The target was the molybdopterin synthase sulfur carrier subunit from Thermoprotei.

Target sequence: MKITILFFATLRDKFGKEKTVKLNRNSTRLIEVISKVDGLKEEIVEGGSIKKMYKILVNGINVEFLDKLDTLVRDGDEICIFPPAGGG

Starting antibody Fv, numbered sequentially along each chain: VH: QVQLVQSGAEVKKPGASVKVSCRASGYTVTDYAMSWVRQAPGQGLEWMGWIWADAGARDYSQKLQGRVTMTTDTSTNTVYMELRTLQSDDTAVYYCARDRYFSTDGDFDYGMDVWGQGTTVTVSS VL: DVVMTQSPLSLPVTLGQPASISCRSSQSPGESRVRRSLNWFQQGPGQSPRRLIYKASNRASGVPDRFSGSGSGTDFTLKISRVEAEDVGVYYCMQSVGSLATFGGGTKVEIK

Computed backbone of the complex, before any changes:
């Protein structure tokens, strides 16, 4: 399967605008996809959880309304990752 | 009712810049990405880029990278597109179009669902 | 670099007859993503474009049911089951991949 990750705001400085993750599976957990990108897990995950004020969307749905890091992802899914907002 | 209203027609000389405004009503302009699309006379649609201010994103087509800048003014709910170093082949109608948004209910949309009326920019000597 | 190829470039049609427009994406594997990001637009003479179809097959609000979209892989089709006079104009497919969008070259529909 092939997953696209889009990065926004200050994450673009570290990871670029996007990364593609290829896995020899039909589906996997979001955390497994995150772990395939060097430095990403350390940036957005702490203590097995998404760091406070980070947002992760799978196909436009915030994973806080799904299974968080255990959210299943499949071929062609789009993941959007946003760092904490700089203001209101 | 969502509406996008653009600034009026412009005539420019080669080497000048143009700044086209797109004022949104019926929604907050920073909640959605705003794409800009141009159309040269008798030609097809060409995507120029987008701004998604709340997402900290400004992405431009490779062809226009370095010549185009997109900005927002939240006090007037307006997006601006500035194209610099104009050439005669920049003569076109320029459209703003509302693009993707954040959804919490599973409705994620990749299309340009609302379009402005267009702004004609003519570049001639 | 995504290329969207439309055919035909010009489509003269008779009122009341069906019409079919093809769009092919150069993007390779990940076809479910192509389908989720594929849009069709209609531009009447002197008008702004309007969206007809999103996610390959969903009609936008206010679009008549004579318009339908279909396709799989990288090959997509817009069909008009019975062409009406108001359907004249240029039709574009578009795909958003990553943070980029790409239009097809357009198909001009004319009543003959």

Every structure and every effect on binding described here was computed rather than measured.

## Mutant 1

We began with heavy-chain R58Q in CDR-H2, which was predicted to strengthen binding and became the parent sequence. Both side chains merely grazed target Arg12, so the local contact explained little, but the pose shifted. Heavy-chain Trp50 met target Phe8, heavy-chain Ala57 met target Phe82, and heavy-chain Asp54 formed a salt bridge with target Lys55. Those gains may have outweighed the links lost between heavy-chain Ala55 and target Phe8 and Ala9, and between heavy-chain Asp59 and target Lys17.

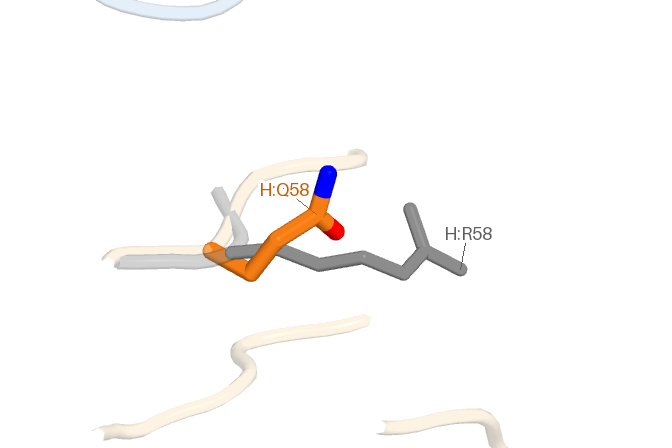
Heavy-chain R58Q, with the old binder overlaid on the new pose, the old side chain gray and the new one orange; target residues, blue in close-ups, are too distant to appear. These views use one predicted model apiece and draw its polar contacts as dashes; the discussion ignores those that don't recur across predictions.

## Mutant 2

Next came heavy-chain D105G with light-chain S32R and N58T. Predicted affinity rose, and all three were kept. In CDR-L1, serine had only brushed target Asp75, whereas Arg32 hydrogen-bonded to that residue's backbone and formed a salt bridge with target Asp77, despite the like charge of target Arg74 nearby. Heavy-chain position 105 still skimmed target Phe65, and light-chain position 58 had no lasting contact. Elsewhere, heavy-chain Phe102 and Phe108 gained packing with target Phe8 and Asn59, respectively. No single change could take the credit.

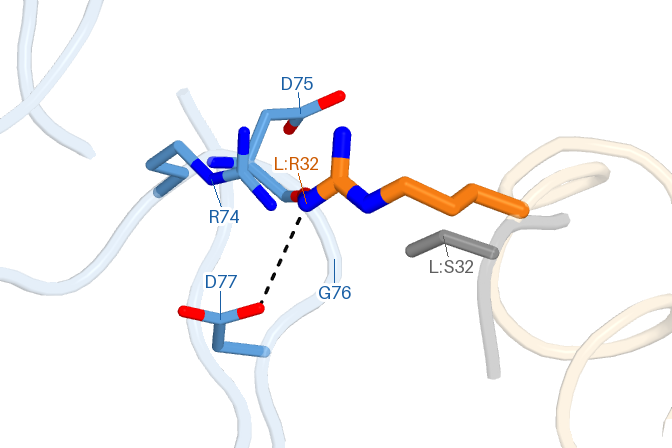
Light-chain S32R beside target Arg74, Asp75, Gly76 and Asp77.

## Mutant 3

Heavy-chain S103G, in CDR-H3, was predicted to weaken binding and was dropped. Only a faint contact with target Gly60 disappeared, so the cost may instead have come from glycine making the loop more flexible.

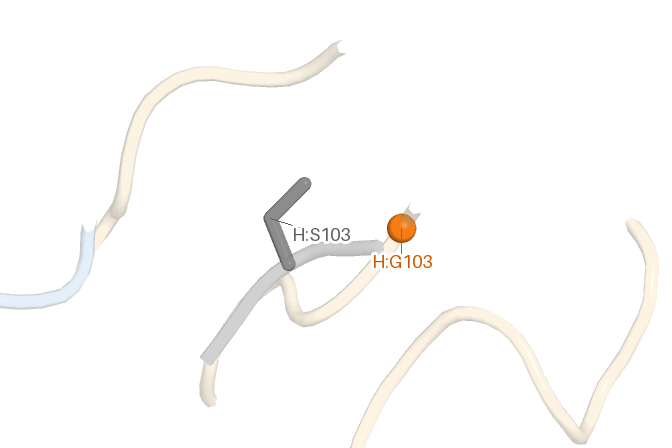
Heavy-chain S103G, with no target residue near enough to draw.

## Mutant 4

With heavy-chain D59F and light-chain R32N and G98Y, the modelled interface deteriorated sharply, and the parent sequence stood. The antibody could no longer be placed reliably. Previously, heavy-chain Asp59 had paired with target Arg12, light-chain Arg32 with target Asp77, and the backbone of light-chain Gly98 in CDR-L3 had hydrogen-bonded to target Glu78. Lost charges or added bulk could have been responsible.

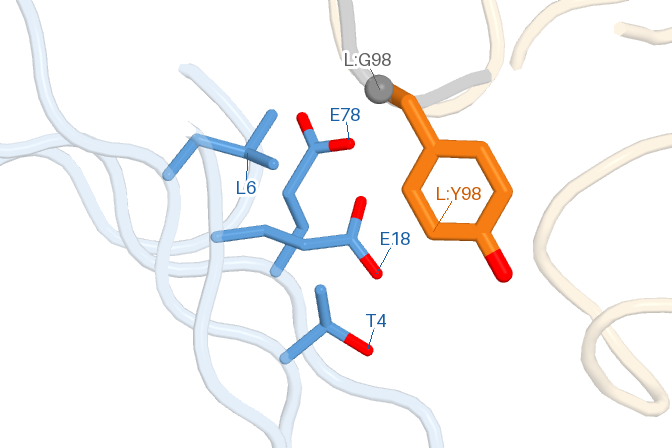
Light-chain G98Y with target Thr4, Leu6, Glu18 and Glu78.

## Mutant 5

Heavy-chain S103T and G106R, both in CDR-H3, were together predicted to be advantageous and were carried forward. Gly106 had lain at the fringe of target Ile61 and Phe65. Arginine rested against that phenylalanine and hydrogen-bonded to its backbone, as a long side chain with a polar tip can. Heavy-chain Thr103 made no steady contact, and light-chain Gly98 lost its bond to target Glu78. The arginine offered a plausible explanation, though it was not tested alone.

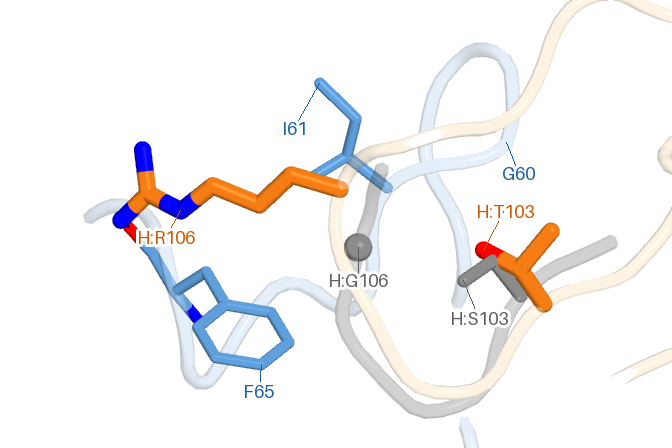
Heavy-chain G106R and S103T near target Gly60, Ile61 and Phe65.

## Mutant 6

The combination of heavy-chain W52F, A57F and G105Y was far inferior by the score and was discarded. In the parent sequence, Trp52 of CDR-H2 covered target Lys55, Leu57 and Phe82, heavy-chain Ala57 also met that phenylalanine, and heavy-chain Gly105 skirted target Gly60 and Phe65. No trustworthy pose emerged for the mutant, so we could only suspect lost coverage at position 52 or crowding by the added rings.

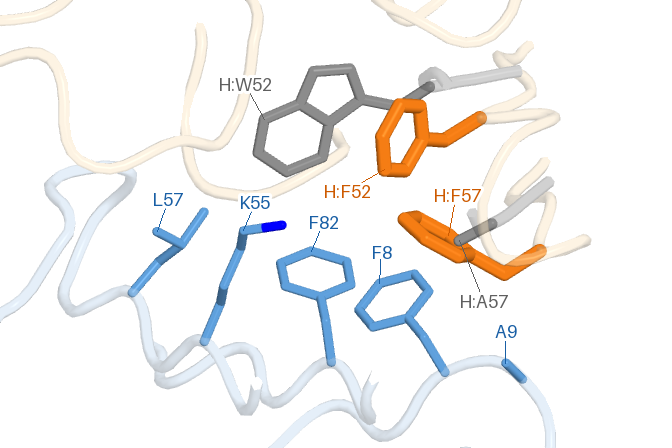
Heavy-chain A57F and W52F with target Phe8, Ala9, Lys55, Leu57 and Phe82.

## Mutant 7

After heavy-chain Y101R in CDR-H3, the modelled interface improved, and the change joined the parent sequence. The contacts did not tell us why. Tyrosine had hydrogen-bonded to target Glu78, while arginine only grazed target Gly60, and neighbouring heavy-chain Phe102 lost its packing with target Leu57 and Cys80.

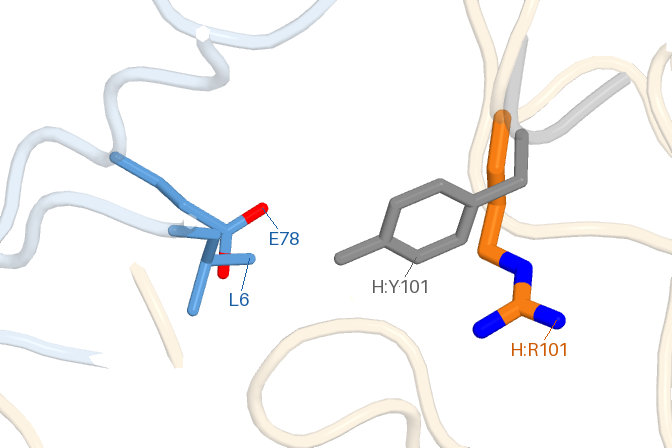
Heavy-chain Y101R with target Leu6 and Glu78.

## Mutant 8

Staying in CDR-H3, heavy-chain T104P, R106W and F108H were predicted to be severely damaging and were not kept. Proline, like threonine, hardly reached target Phe65, and tryptophan leaned on that residue as arginine had. Position 108 switched from target Gly60 to Ile61. Packing was even gained elsewhere, so the contacts left the result unexplained. Proline's constraint on the loop or the loss of arginine's charge may have mattered.

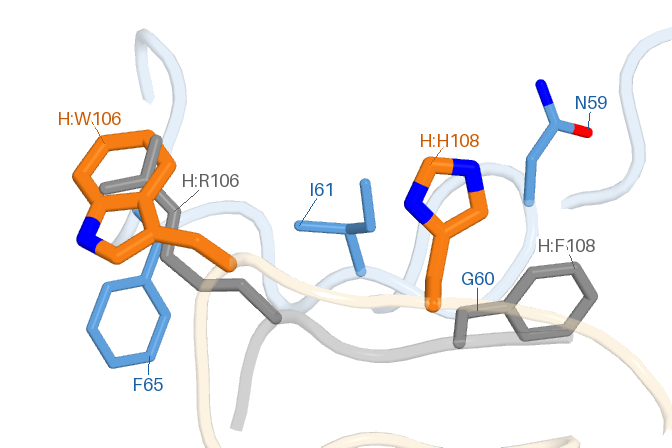
Heavy-chain F108H and R106W with target Asn59, Gly60, Ile61 and Phe65.

## Mutant 9

With heavy-chain D54M alone, in CDR-H2, predicted affinity fell steeply, so aspartate stayed. Its salt bridge with target Lys55 gave way to glancing contacts with that lysine and target Ala85, and heavy-chain Ala55 also lost its hold on the lysine. Methionine cannot balance a positive charge, which suggested that the charge pair anchored this loop.

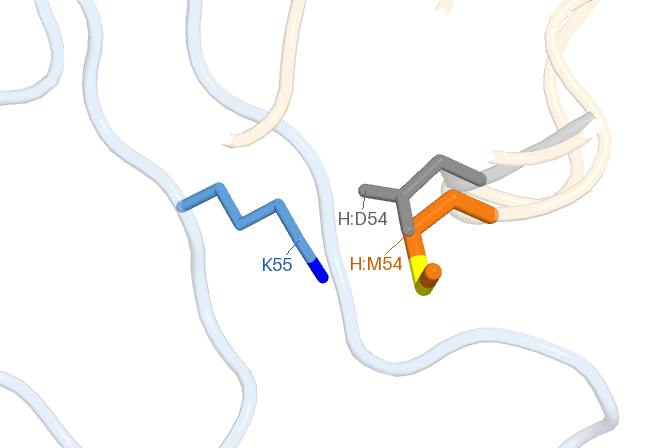
Heavy-chain D54M beside target Lys55.

## Mutant 10

Heavy-chain R106E and F108Y, together with light-chain R32S, were predicted to weaken binding greatly and were set aside. Glutamate still lay against target Phe65. Tyrosine retained the contact with target Gly60, reached target Ile61 and hydrogen-bonded to the backbone of target Asn59. Light-chain Arg32 by now only brushed target Asp75, and serine just reached target Gly76. Since contacts were hardly lost, the shift toward negative charge was a possible cause.

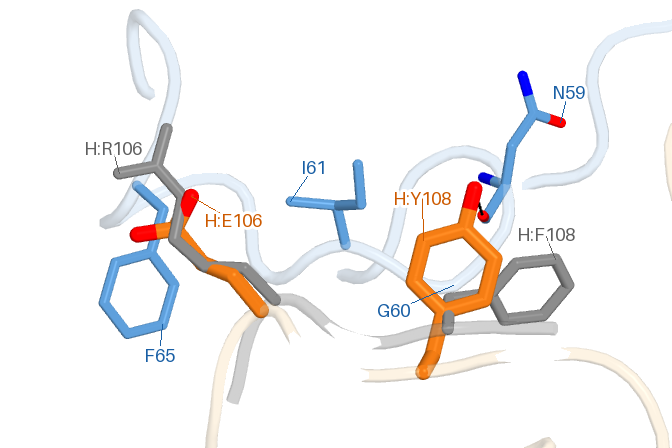
Heavy-chain F108Y and R106E with target Asn59, Gly60, Ile61 and Phe65.

## Mutant 11

Light-chain R33T, in CDR-L1, was inferior to the parent sequence by the score and went no further. Arginine had stretched along target Thr4 and formed a salt bridge with target Glu78. Short, neutral threonine scarcely reached target Gly76 and Glu78, so both length and charge probably counted here.

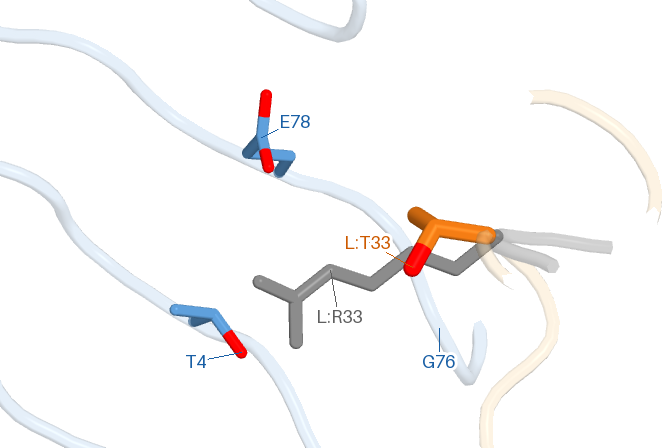
Light-chain R33T with target Thr4, Gly76 and Glu78.

## Mutant 12

Then came heavy-chain W52F and D54E with light-chain R32S. The modelled interface deteriorated markedly, and none was retained. Phenylalanine kept tryptophan's contact with target Phe82 but lost target Lys55 and Leu57. Glutamate preserved the salt bridge with target Lys55, although heavy-chain Ala55 slipped off that residue, and the light-chain serine had no stable partner. The smaller ring and longer acid may have spoiled the fit around the lysine, but their effects could not be separated from the serine's.

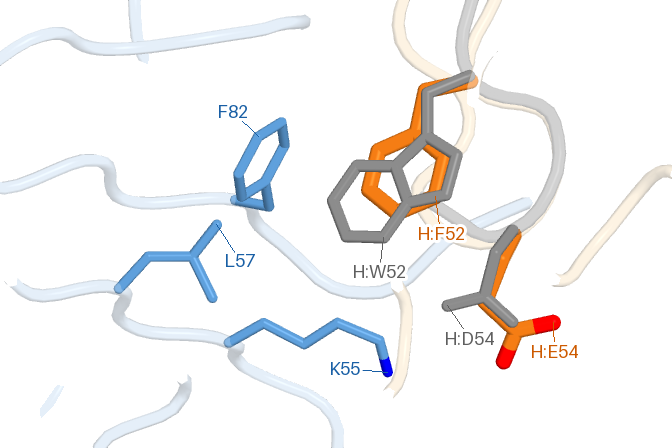
Heavy-chain W52F and D54E with target Lys55, Leu57 and Phe82.

## Mutant 13

For light-chain R32I on its own, predicted affinity fell, and arginine remained. Its marginal contact with target Asp75 vanished, and isoleucine found no replacement. A positive charge near target Asp75 and Asp77 may have helped even without a persistent salt bridge.

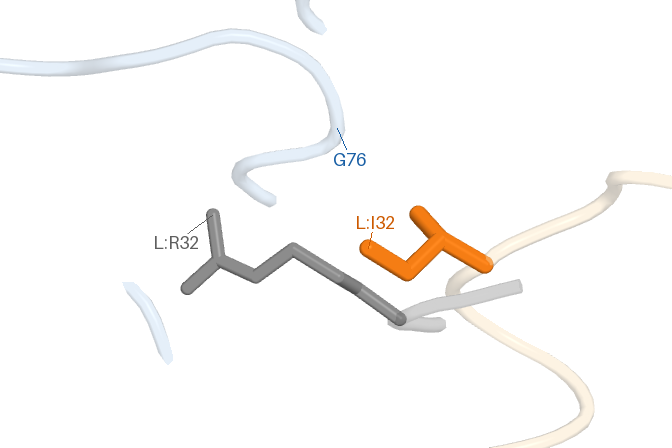
Light-chain R32I near target Gly76, with the old binder overlaid on the new pose.

## Mutant 14

Heavy-chain F108L, in CDR-H3, was predicted to be damaging and was not adopted. Leucine kept the packing against target Gly60 and added target Ile61, so lost contacts were not the explanation. A flat ring may simply have suited the exposed backbone at glycine better than a branched side chain.

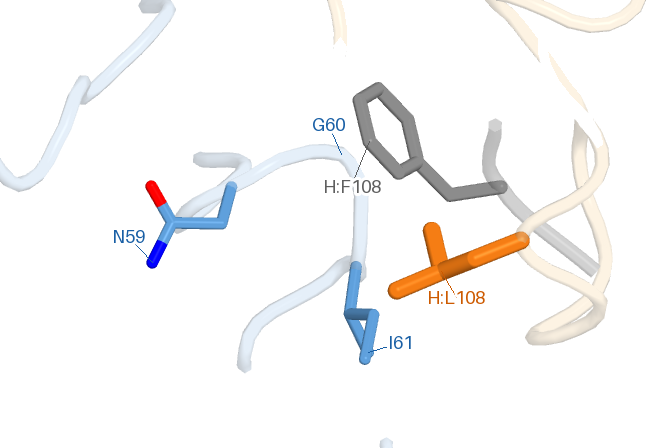
Heavy-chain F108L with target Asn59, Gly60 and Ile61.

## Mutant 15

Heavy-chain D59S and G105R were predicted to weaken binding substantially, leaving the parent sequence unchanged. Serine gave up the CDR-H2 salt bridge with target Arg12, while arginine, like glycine, only skimmed target Phe65. Heavy-chain Arg106 regained a hydrogen bond to that residue's backbone, but heavy-chain Ala55 and Phe108 lost their packing with target Lys55 and Gly60, respectively. The missing salt bridge was a likely contributor, although bulk at position 105 could also have hurt.

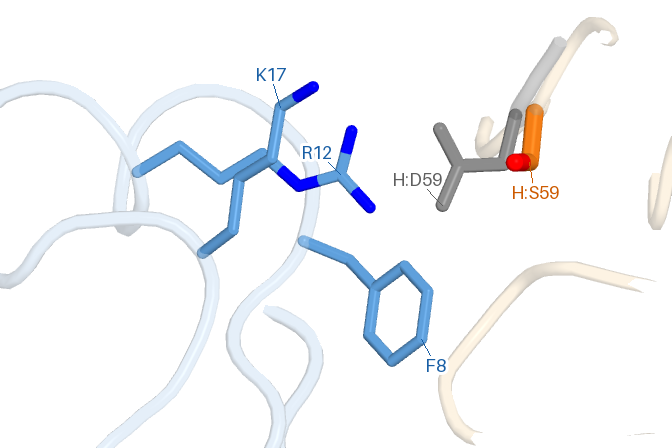
Heavy-chain D59S with target Phe8, Arg12 and Lys17.

## The final design

The best design was mutant 7, far superior to the start by the score and with a confidently predicted interface. It carried heavy-chain R58Q, Y101R, S103T, D105G and G106R, plus light-chain S32R and N58T.

Final sequence: VH: QVQLVQSGAEVKKPGASVKVSCRASGYTVTDYAMSWVRQAPGQGLEWMGWIWADAGAQDYSQKLQGRVTMTTDTSTNTVYMELRTLQSDDTAVYYCARDRRFTTGRDFDYGMDVWGQGTTVTVSS VL: DVVMTQSPLSLPVTLGQPASISCRSSQSPGERRVRRSLNWFQQGPGQSPRRLIYKASTRASGVPDRFSGSGSGTDFTLKISRVEAEDVGVYYCMQSVGSLATFGGGTKVEIK

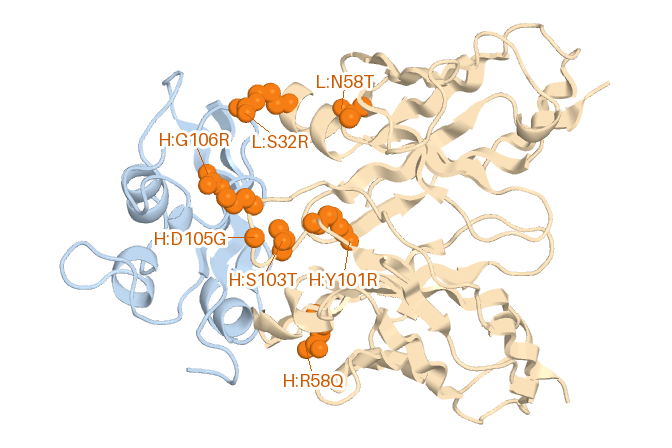
The final complex, with the target pale blue, the antibody pale orange and side chains that differ from the start as orange spheres.

So what did this target want? The predictions favored aromatic cover for target Phe8, Leu57 and Phe82, supplied between them by heavy-chain Trp50, Trp52 and Phe102, with small heavy-chain Ala55 and Ala57 and light-chain Ser99 alongside. Around that patch they favored complementary charges: heavy-chain Asp54 for target Lys55, light-chain Arg33 for target Glu78, and heavy-chain Asp59 for target Arg12. Single changes supported the first two pairs, while the third was altered only in combinations.

The predictions also preferred heavy-chain Phe108 over target Gly60, light-chain Arg32 near the target's acidic loop and, less certainly, heavy-chain Arg106 against target Phe65. Heavy-chain Gln58 and Arg101 helped in the models despite little direct contact. What the predictions disfavored was removing those charges, shrinking the aromatic contacts or putting glycine at heavy-chain position 103. Bulky replacements for heavy-chain Ala57 and Gly105 or light-chain Gly98 also fared badly, though always alongside other changes.